# A helical minibinder against a bacterial rhodanese domain

A cysteine sat at the end of one helix in the target site, next to a stretch of alanine, leucine and valine. A second helix and a short loop completed this surface, which belonged to a bacterial rhodanese domain-containing protein. All structures and binding effects described here were computed, and none was measured.

Target sequence: MEFEITVIEAFERMQKSEELQLLDLRPAQDFQKKSIPGFVNLPMSELSAELGQLGGKKTTLLLCEDGSKSHQARVLLEACGYPSLVIRGGMKDWEGIIEPALGDI

Starting binder: NPPTPEDRRLAEELFREAIGAAQLYLDLKADPEAPPELIERGREIVREYVELIREARQGQGEAVQERIERLRREMRELEAEQ

The 82-residue binder initially met the target with its first two helices. Each trial was compared with the parent sequence, meaning the best design up to that point.

## Trial 1: Phe15Trp, Ala22Tyr and Gln23Trp

On the binder's first helix, Phe15 lay against target Met44 and Leu76, Ala22 met Val75 and Leu76, and Gln23 grazed Val75. With all three substituted, the design ranked lower and had no reliable bound position. The larger aromatic side chains may have crowded the interface, though none could be blamed individually.

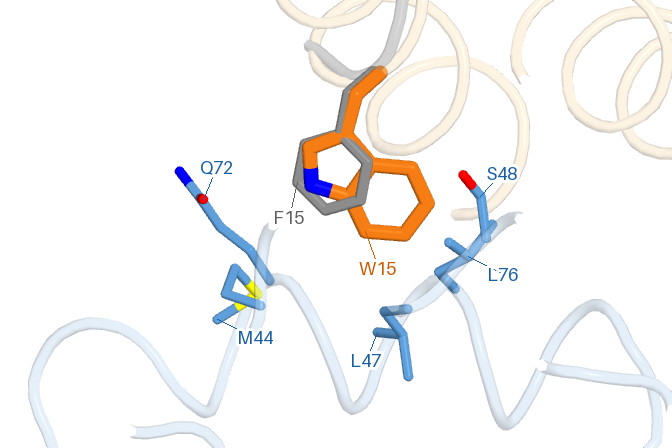
Phe15Trp overlaid on the parent's pose near Met44 and Leu76, with the old side chain gray, the new one orange and target residues blue. Here and below, any dashes link polar atoms that lie close in one sampled model; the description keeps to bonds found in a majority of the models.

## Trial 2: Val50Gln

Val50, on the binder's second helix, rested against target Ser48 and Leu51. The glutamine variant was predicted to bind far worse, and the model could not place it with confidence. A long, polar side chain probably suited this partly nonpolar spot poorly.

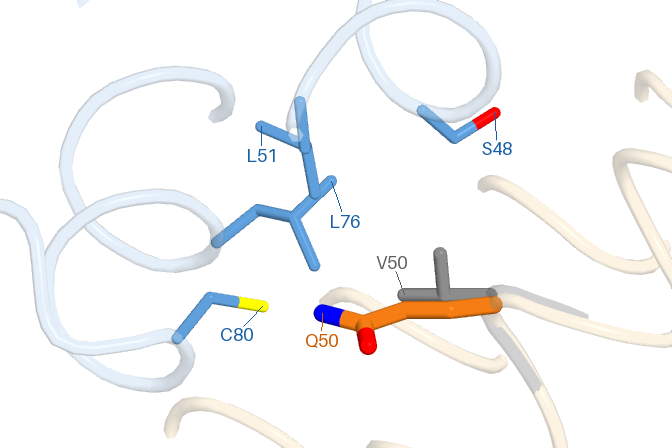
Val50Gln overlaid on the parent's pose near target Ser48, Leu51, Leu76 and Cys80.

## Trial 3: Phe15Tyr

This substitution added a hydroxyl to the binder ring that touched target Met44 and Leu76. By the model, the variant was less likely to bind, and its placement was uncertain. Burying a hydroxyl without a hydrogen-bond partner is costly, so either polarity or added size could have been responsible.

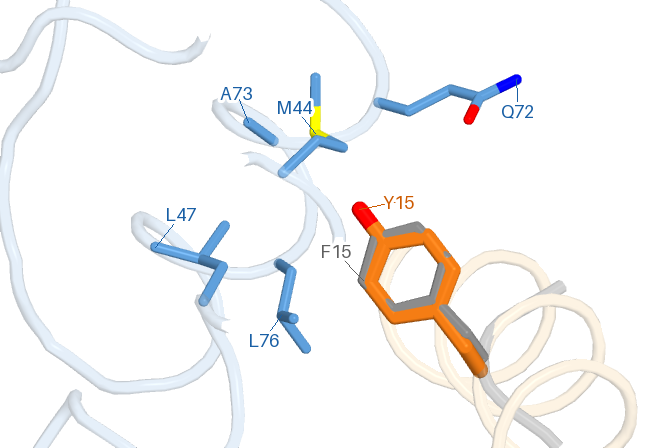
Phe15Tyr near target Met44, Leu47 and Leu76.

## Trial 4: Ile19Val and Ile53Val

Binder Ile19 contacted target Gln72 from the first helix, and Ile53 contacted Ser48 from the second. Shortening both left the ranking about the same. The valines kept those partners and Val19 also met Val75, suggesting that the extra carbons mattered little in this pose.

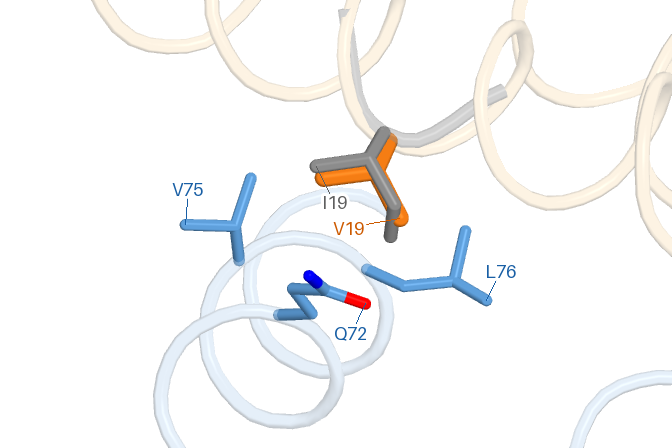
Ile19Val near target Gln72, Val75 and Leu76.

## Trial 5: Ala22Leu

The methyl group of binder Ala22 sat against target Val75 and Leu76. Leucine was expected to make a much weaker binder, and no convincing complex emerged. Although its chemistry matched these neighbours, the helices probably approached too closely to accommodate it.

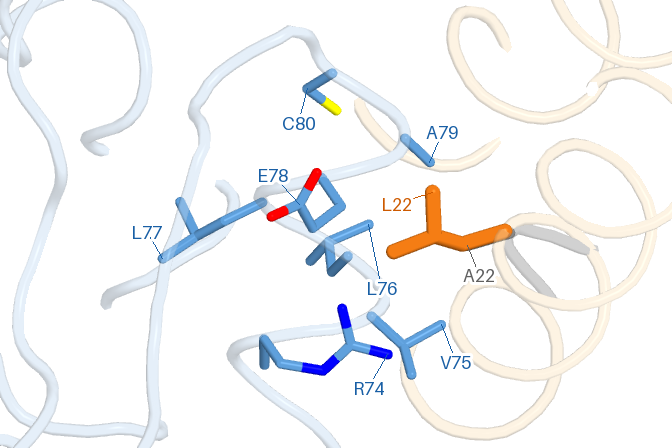
Ala22Leu overlaid on the parent's pose near target Val75, Leu76 and Ala79.

## Trial 6: Arg57His

Arg57, on the binder's second helix, leaned on target Ser45 and hydrogen-bonded to its backbone. The histidine variant ranked higher and became the parent sequence. His57 lay against Ala49 instead, while binder Phe15 gained contact with Ser48. The compact ring may have allowed a closer fit that outweighed the lost hydrogen bond.

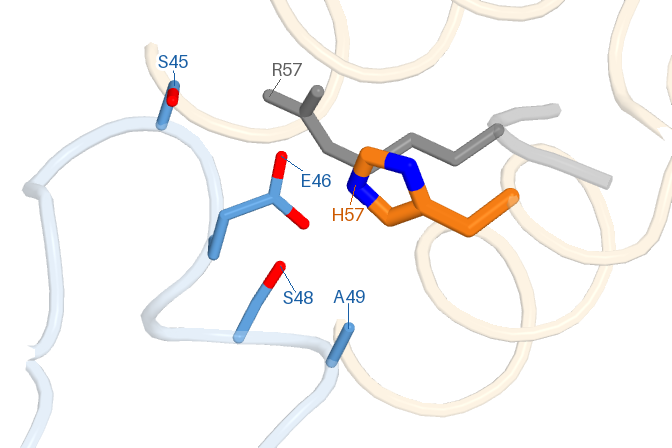
Arg57His near target Ser45, Ser48 and Ala49.

## Trial 7: Glu62Ala

Glu62, on the binder's third helix, had no lasting target contact. Predicted binding hardly changed with alanine, which also stayed clear of the interface, and the substitution was not kept.

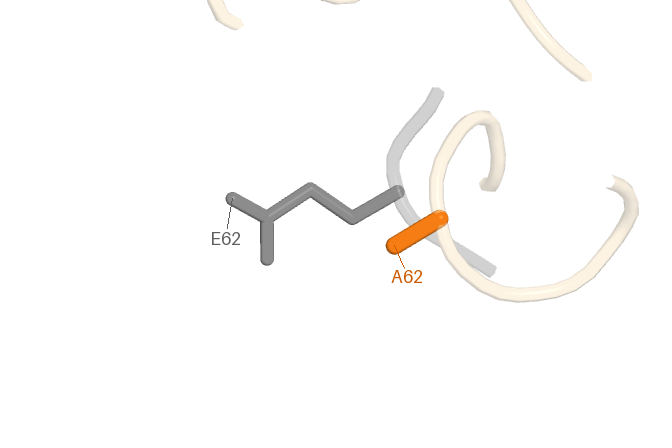
Glu62Ala, with no target residue close enough to draw.

## Trial 8: Glu12Asp

Glu12, on the binder's first helix, made no consistent contact either. The variant ranked level with the parent sequence and was set aside. Aspartate preserved the charge and likewise found no partner.

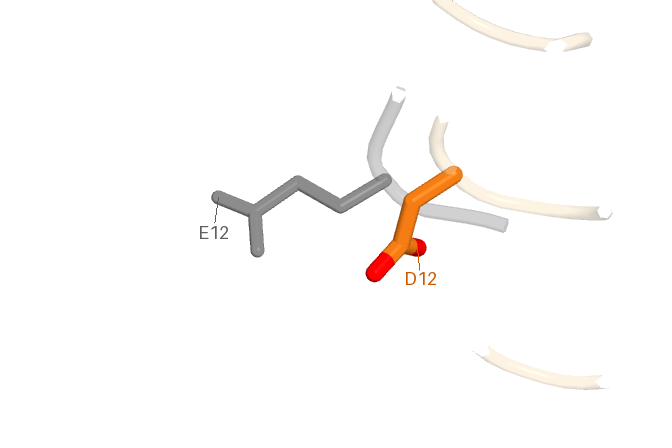
Glu12Asp, with no target residue nearby to show.

## Trial 9: Gln23Phe

In the current parent sequence, Gln23 rested on target Val75. Phenylalanine was predicted to bind worse, with no dependable pose. Like the earlier tryptophan, a rigid ring may have fitted badly where a flexible, polar side chain had been.

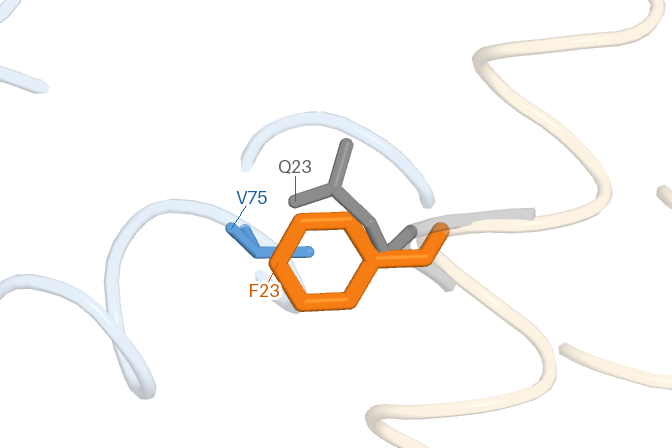
Gln23Phe beside target Val75.

## Trial 10: Phe15Leu

Binder Phe15 now contacted target Met44, Leu47, Ser48 and Leu76. The leucine variant was more likely to bind, by the model, and was carried forward. Leu15 only brushed Met44, Ser48 and Leu76, so the contacts did not explain the gain. Unlike tyrosine and tryptophan, leucine added neither bulk nor a polar group.

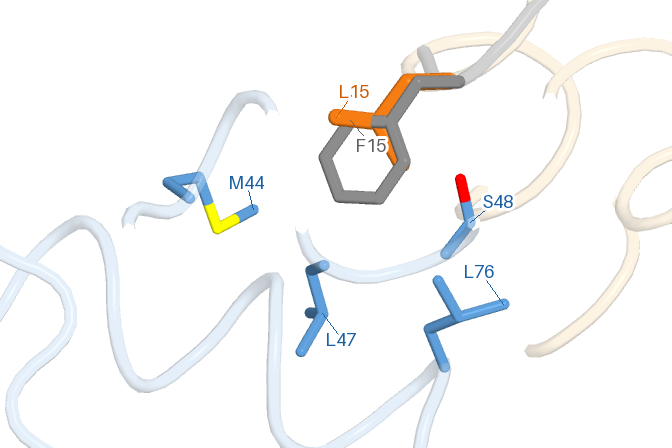
Phe15Leu among target Met44, Leu47, Ser48 and Leu76.

## Trial 11: Glu12Asp and Arg47Asp

Neither Glu12 nor Arg47, on the binder's second helix, touched the target consistently. The double substitution was expected to give a stronger binder, and both changes were kept. Asp12 just reached target Ser45 and Asp47 had no steady partner, leaving the cause unclear. The earlier neutral result for Glu12Asp pointed toward Arg47Asp or the combination, but came from a different parent sequence.

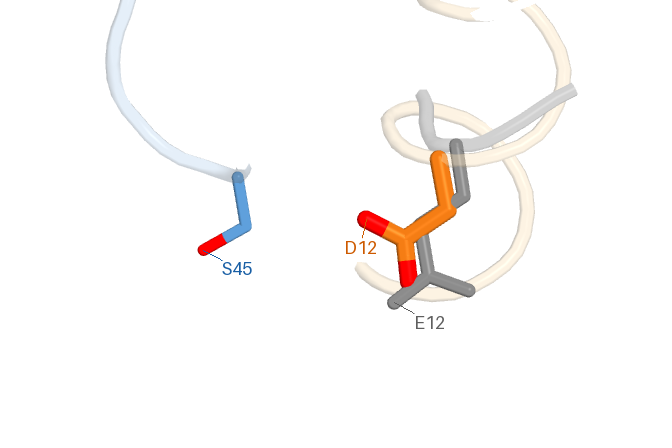
Glu12Asp near target Ser45.

## Trial 12: Leu15Phe, Lys29Glu and Arg54Leu

In this parent sequence, Leu15 lay against target Met44, Lys29 on the first helix had no stable contact, and Arg54 on the second skimmed Ser48 and Ala49. The variant ranked higher, and all three substitutions were carried forward.

The binder shifted on the target. Phe15 nestled against Leu47, Ser48, Leu51 and Leu76, Leu54 joined it on Leu51, and Glu29 remained without a partner. Binder Ile19 reached Met44, Gln23 traded Val75 for a hydrogen bond to Gln72, Tyr25 moved from Ala79 to Val75, and Leu26 left Glu78.

Better burial of target Leu51 was a plausible reason, although no substitution was isolated. Phenylalanine had previously lost to leucine, so the preference at binder position 15 seemed to depend on its surroundings.

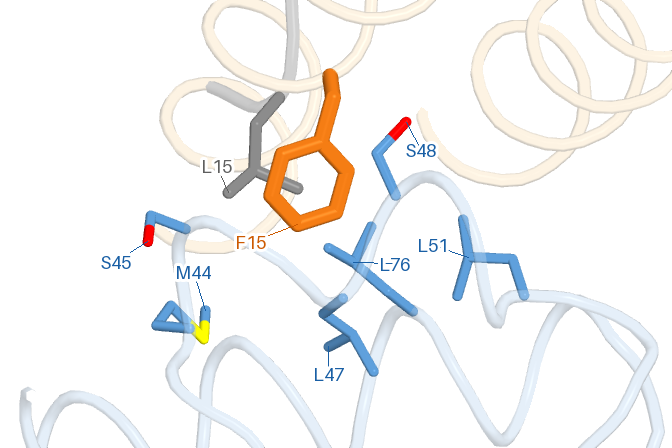
Leu15Phe near target Leu47, Ser48, Leu51 and Leu76.

## Trial 13: Ala11Lys, Leu26Ile and Val50Ala

In the shifted pose, binder Ala11 grazed target Ser48, Leu26 met His71, Gln72 and Val75, and Val50 covered Leu76, Ala79 and Cys80. Predicted binding was far worse after these substitutions.

Lys11 and Ile26 kept the same partners, but Ala50 no longer reached Leu76. Binder Ala22 also lost Leu76, Leu54 moved from Leu51 to Cys80, and His57 lost a hydrogen bond it had been making to Ser48. Binder Ala18 and Ile53 picked up Leu76. A gap at position 50 may have prompted this rearrangement, though the other substitutions could have contributed.

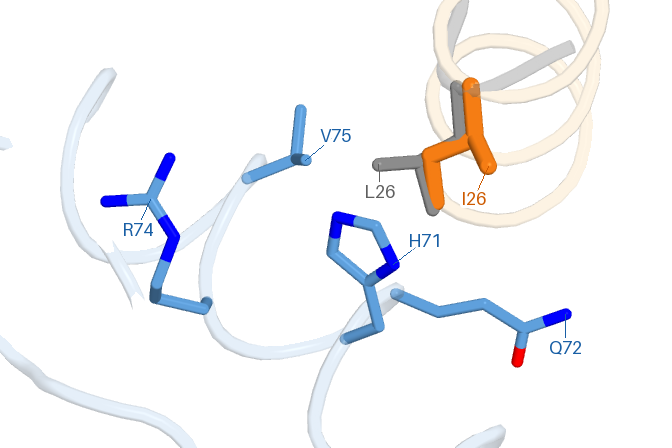
Leu26Ile near target His71, Gln72 and Val75.

## Trial 14: Glu69Arg

Glu69, on the binder's third helix, lay outside the interface. Reversing its charge made little difference to the ranking. Arginine found no target partner and was not retained.

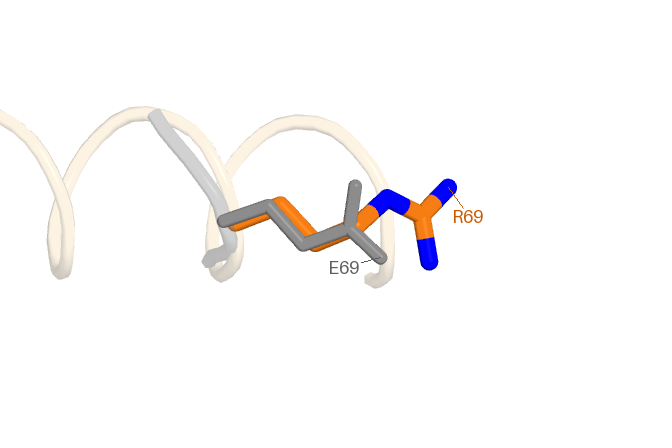
Glu69Arg, with no target residue within drawing range.

## Trial 15: Glu55Ala

Glu55 lacked steady target contact despite following Leu54 on the binder's second helix. The variant was about as likely to bind, by the model, and the parent sequence stayed. Alanine also made no contact, probably because this position faced away.

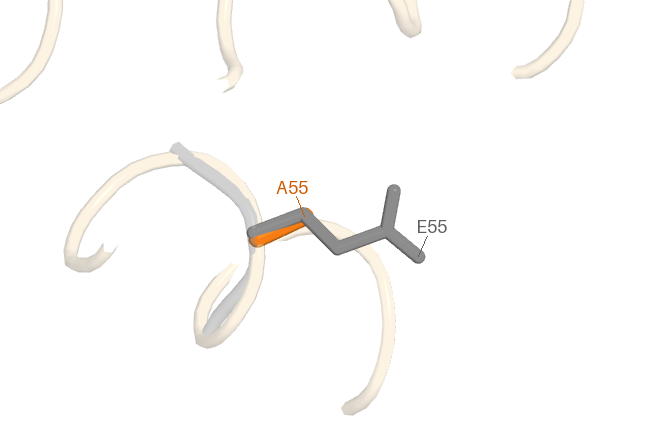
Glu55Ala, with no target residue near enough to appear.

## Trial 16: Glu6Ala

Glu6, near the start of the binder's first helix, did not engage the target. Predicted binding was essentially unchanged. Alanine was equally uninvolved and was not adopted.

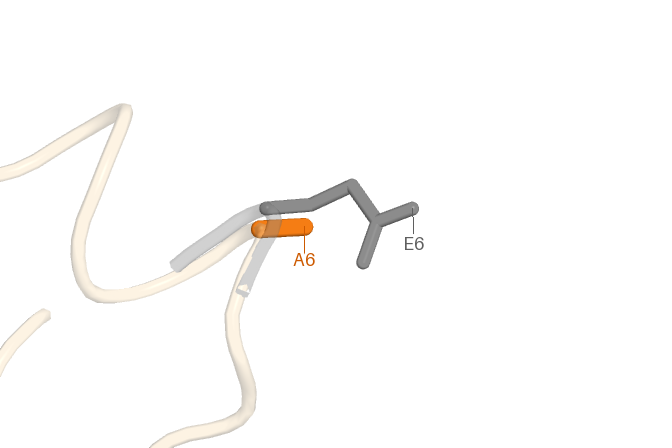
Glu6Ala, shown without target residues because none is close.

## Trial 17: Ala22Ser, Leu26Ile and Val50Thr

Binder Ala22 touched target Gln72, Val75 and Leu76, while Leu26 met His71, Gln72 and Val75, and Val50 met Leu76, Ala79 and Cys80. The variant was expected to be a weaker binder. Ser22 lost Leu76, whereas Ile26 and Thr50 retained their partners. Hydroxyls against a nonpolar patch could have been costly, but Leu26Ile, shared with trial 13, also remained a suspect.

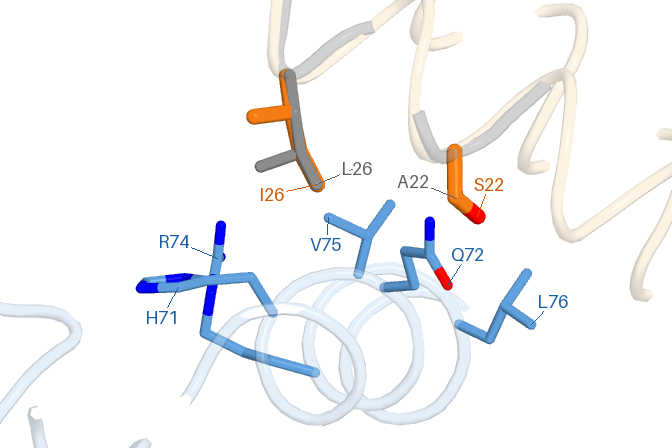
Leu26Ile and Ala22Ser near target His71, Gln72, Val75 and Leu76.

## Trial 18: Ile19Val and Val50Ile

Binder Ile19 now spanned target Met44 and Gln72, and Val50 still sat on Leu76, Ala79 and Cys80. This variant ranked far lower and could not be positioned reliably. Isoleucine may have overfilled the space at position 50. However, Val19 had been tolerated only before the pose shifted, so it could not be cleared.

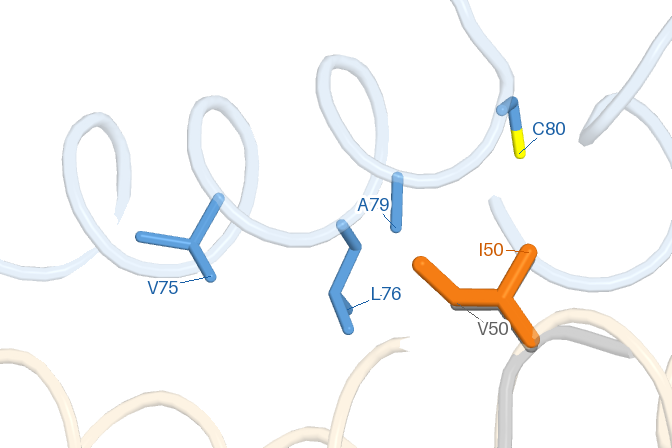
Val50Ile overlaid on the parent's pose near target Leu76, Ala79 and Cys80.

## The final design

The best design came from trial 12. It ranked far higher than the start and had a confidently predicted interface. Its net substitutions were Glu12Asp, Lys29Glu, Arg47Asp, Arg54Leu and Arg57His.

Final binder: NPPTPEDRRLADELFREAIGAAQLYLDLEADPEAPPELIERGREIVDEYVELILEAHQGQGEAVQERIERLRREMRELEAEQ

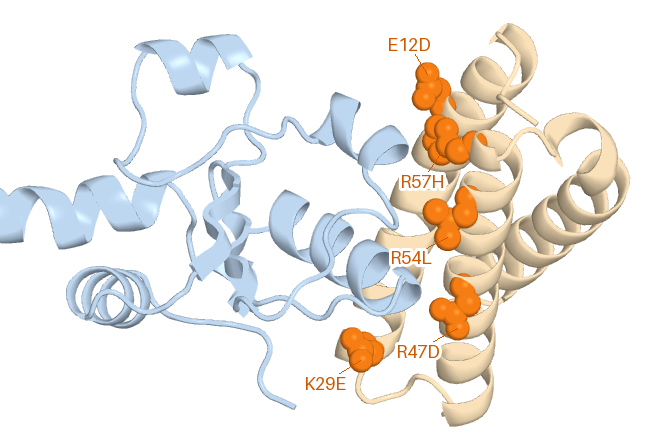
The final complex, with the target pale blue, the binder pale orange and side chains that differ from the start as orange spheres.

## What this target wants from a binder

The predictions favored closely fitted nonpolar side chains over target Leu51, Val75 and Leu76. Binder Phe15, Ile53 and Leu54 surrounded Leu51, while Tyr25, Leu26 and Val46 covered Val75 and Ile19 met Met44. Position 22 did best with a small alanine against Val75 and Leu76. Position 50 did best with valine against Leu76, Ala79 and Cys80. Every variant altering either position ranked lower, although only Ala22Leu and Val50Gln were tested alone.

Polar contacts completed the modelled interface. Binder His57 hydrogen-bonded to target Ser48, including its backbone, and Gln23 hydrogen-bonded to Gln72. Binder Arg43, which was never varied, formed a salt bridge with Glu78.

Single substitutions away from the interface made little predicted difference. At the interface, the predictions favored phenylalanine or leucine at position 15, depending on context, and argued against tyrosine there, extra bulk at 22, an aromatic ring at 23 and a long polar side chain at 50.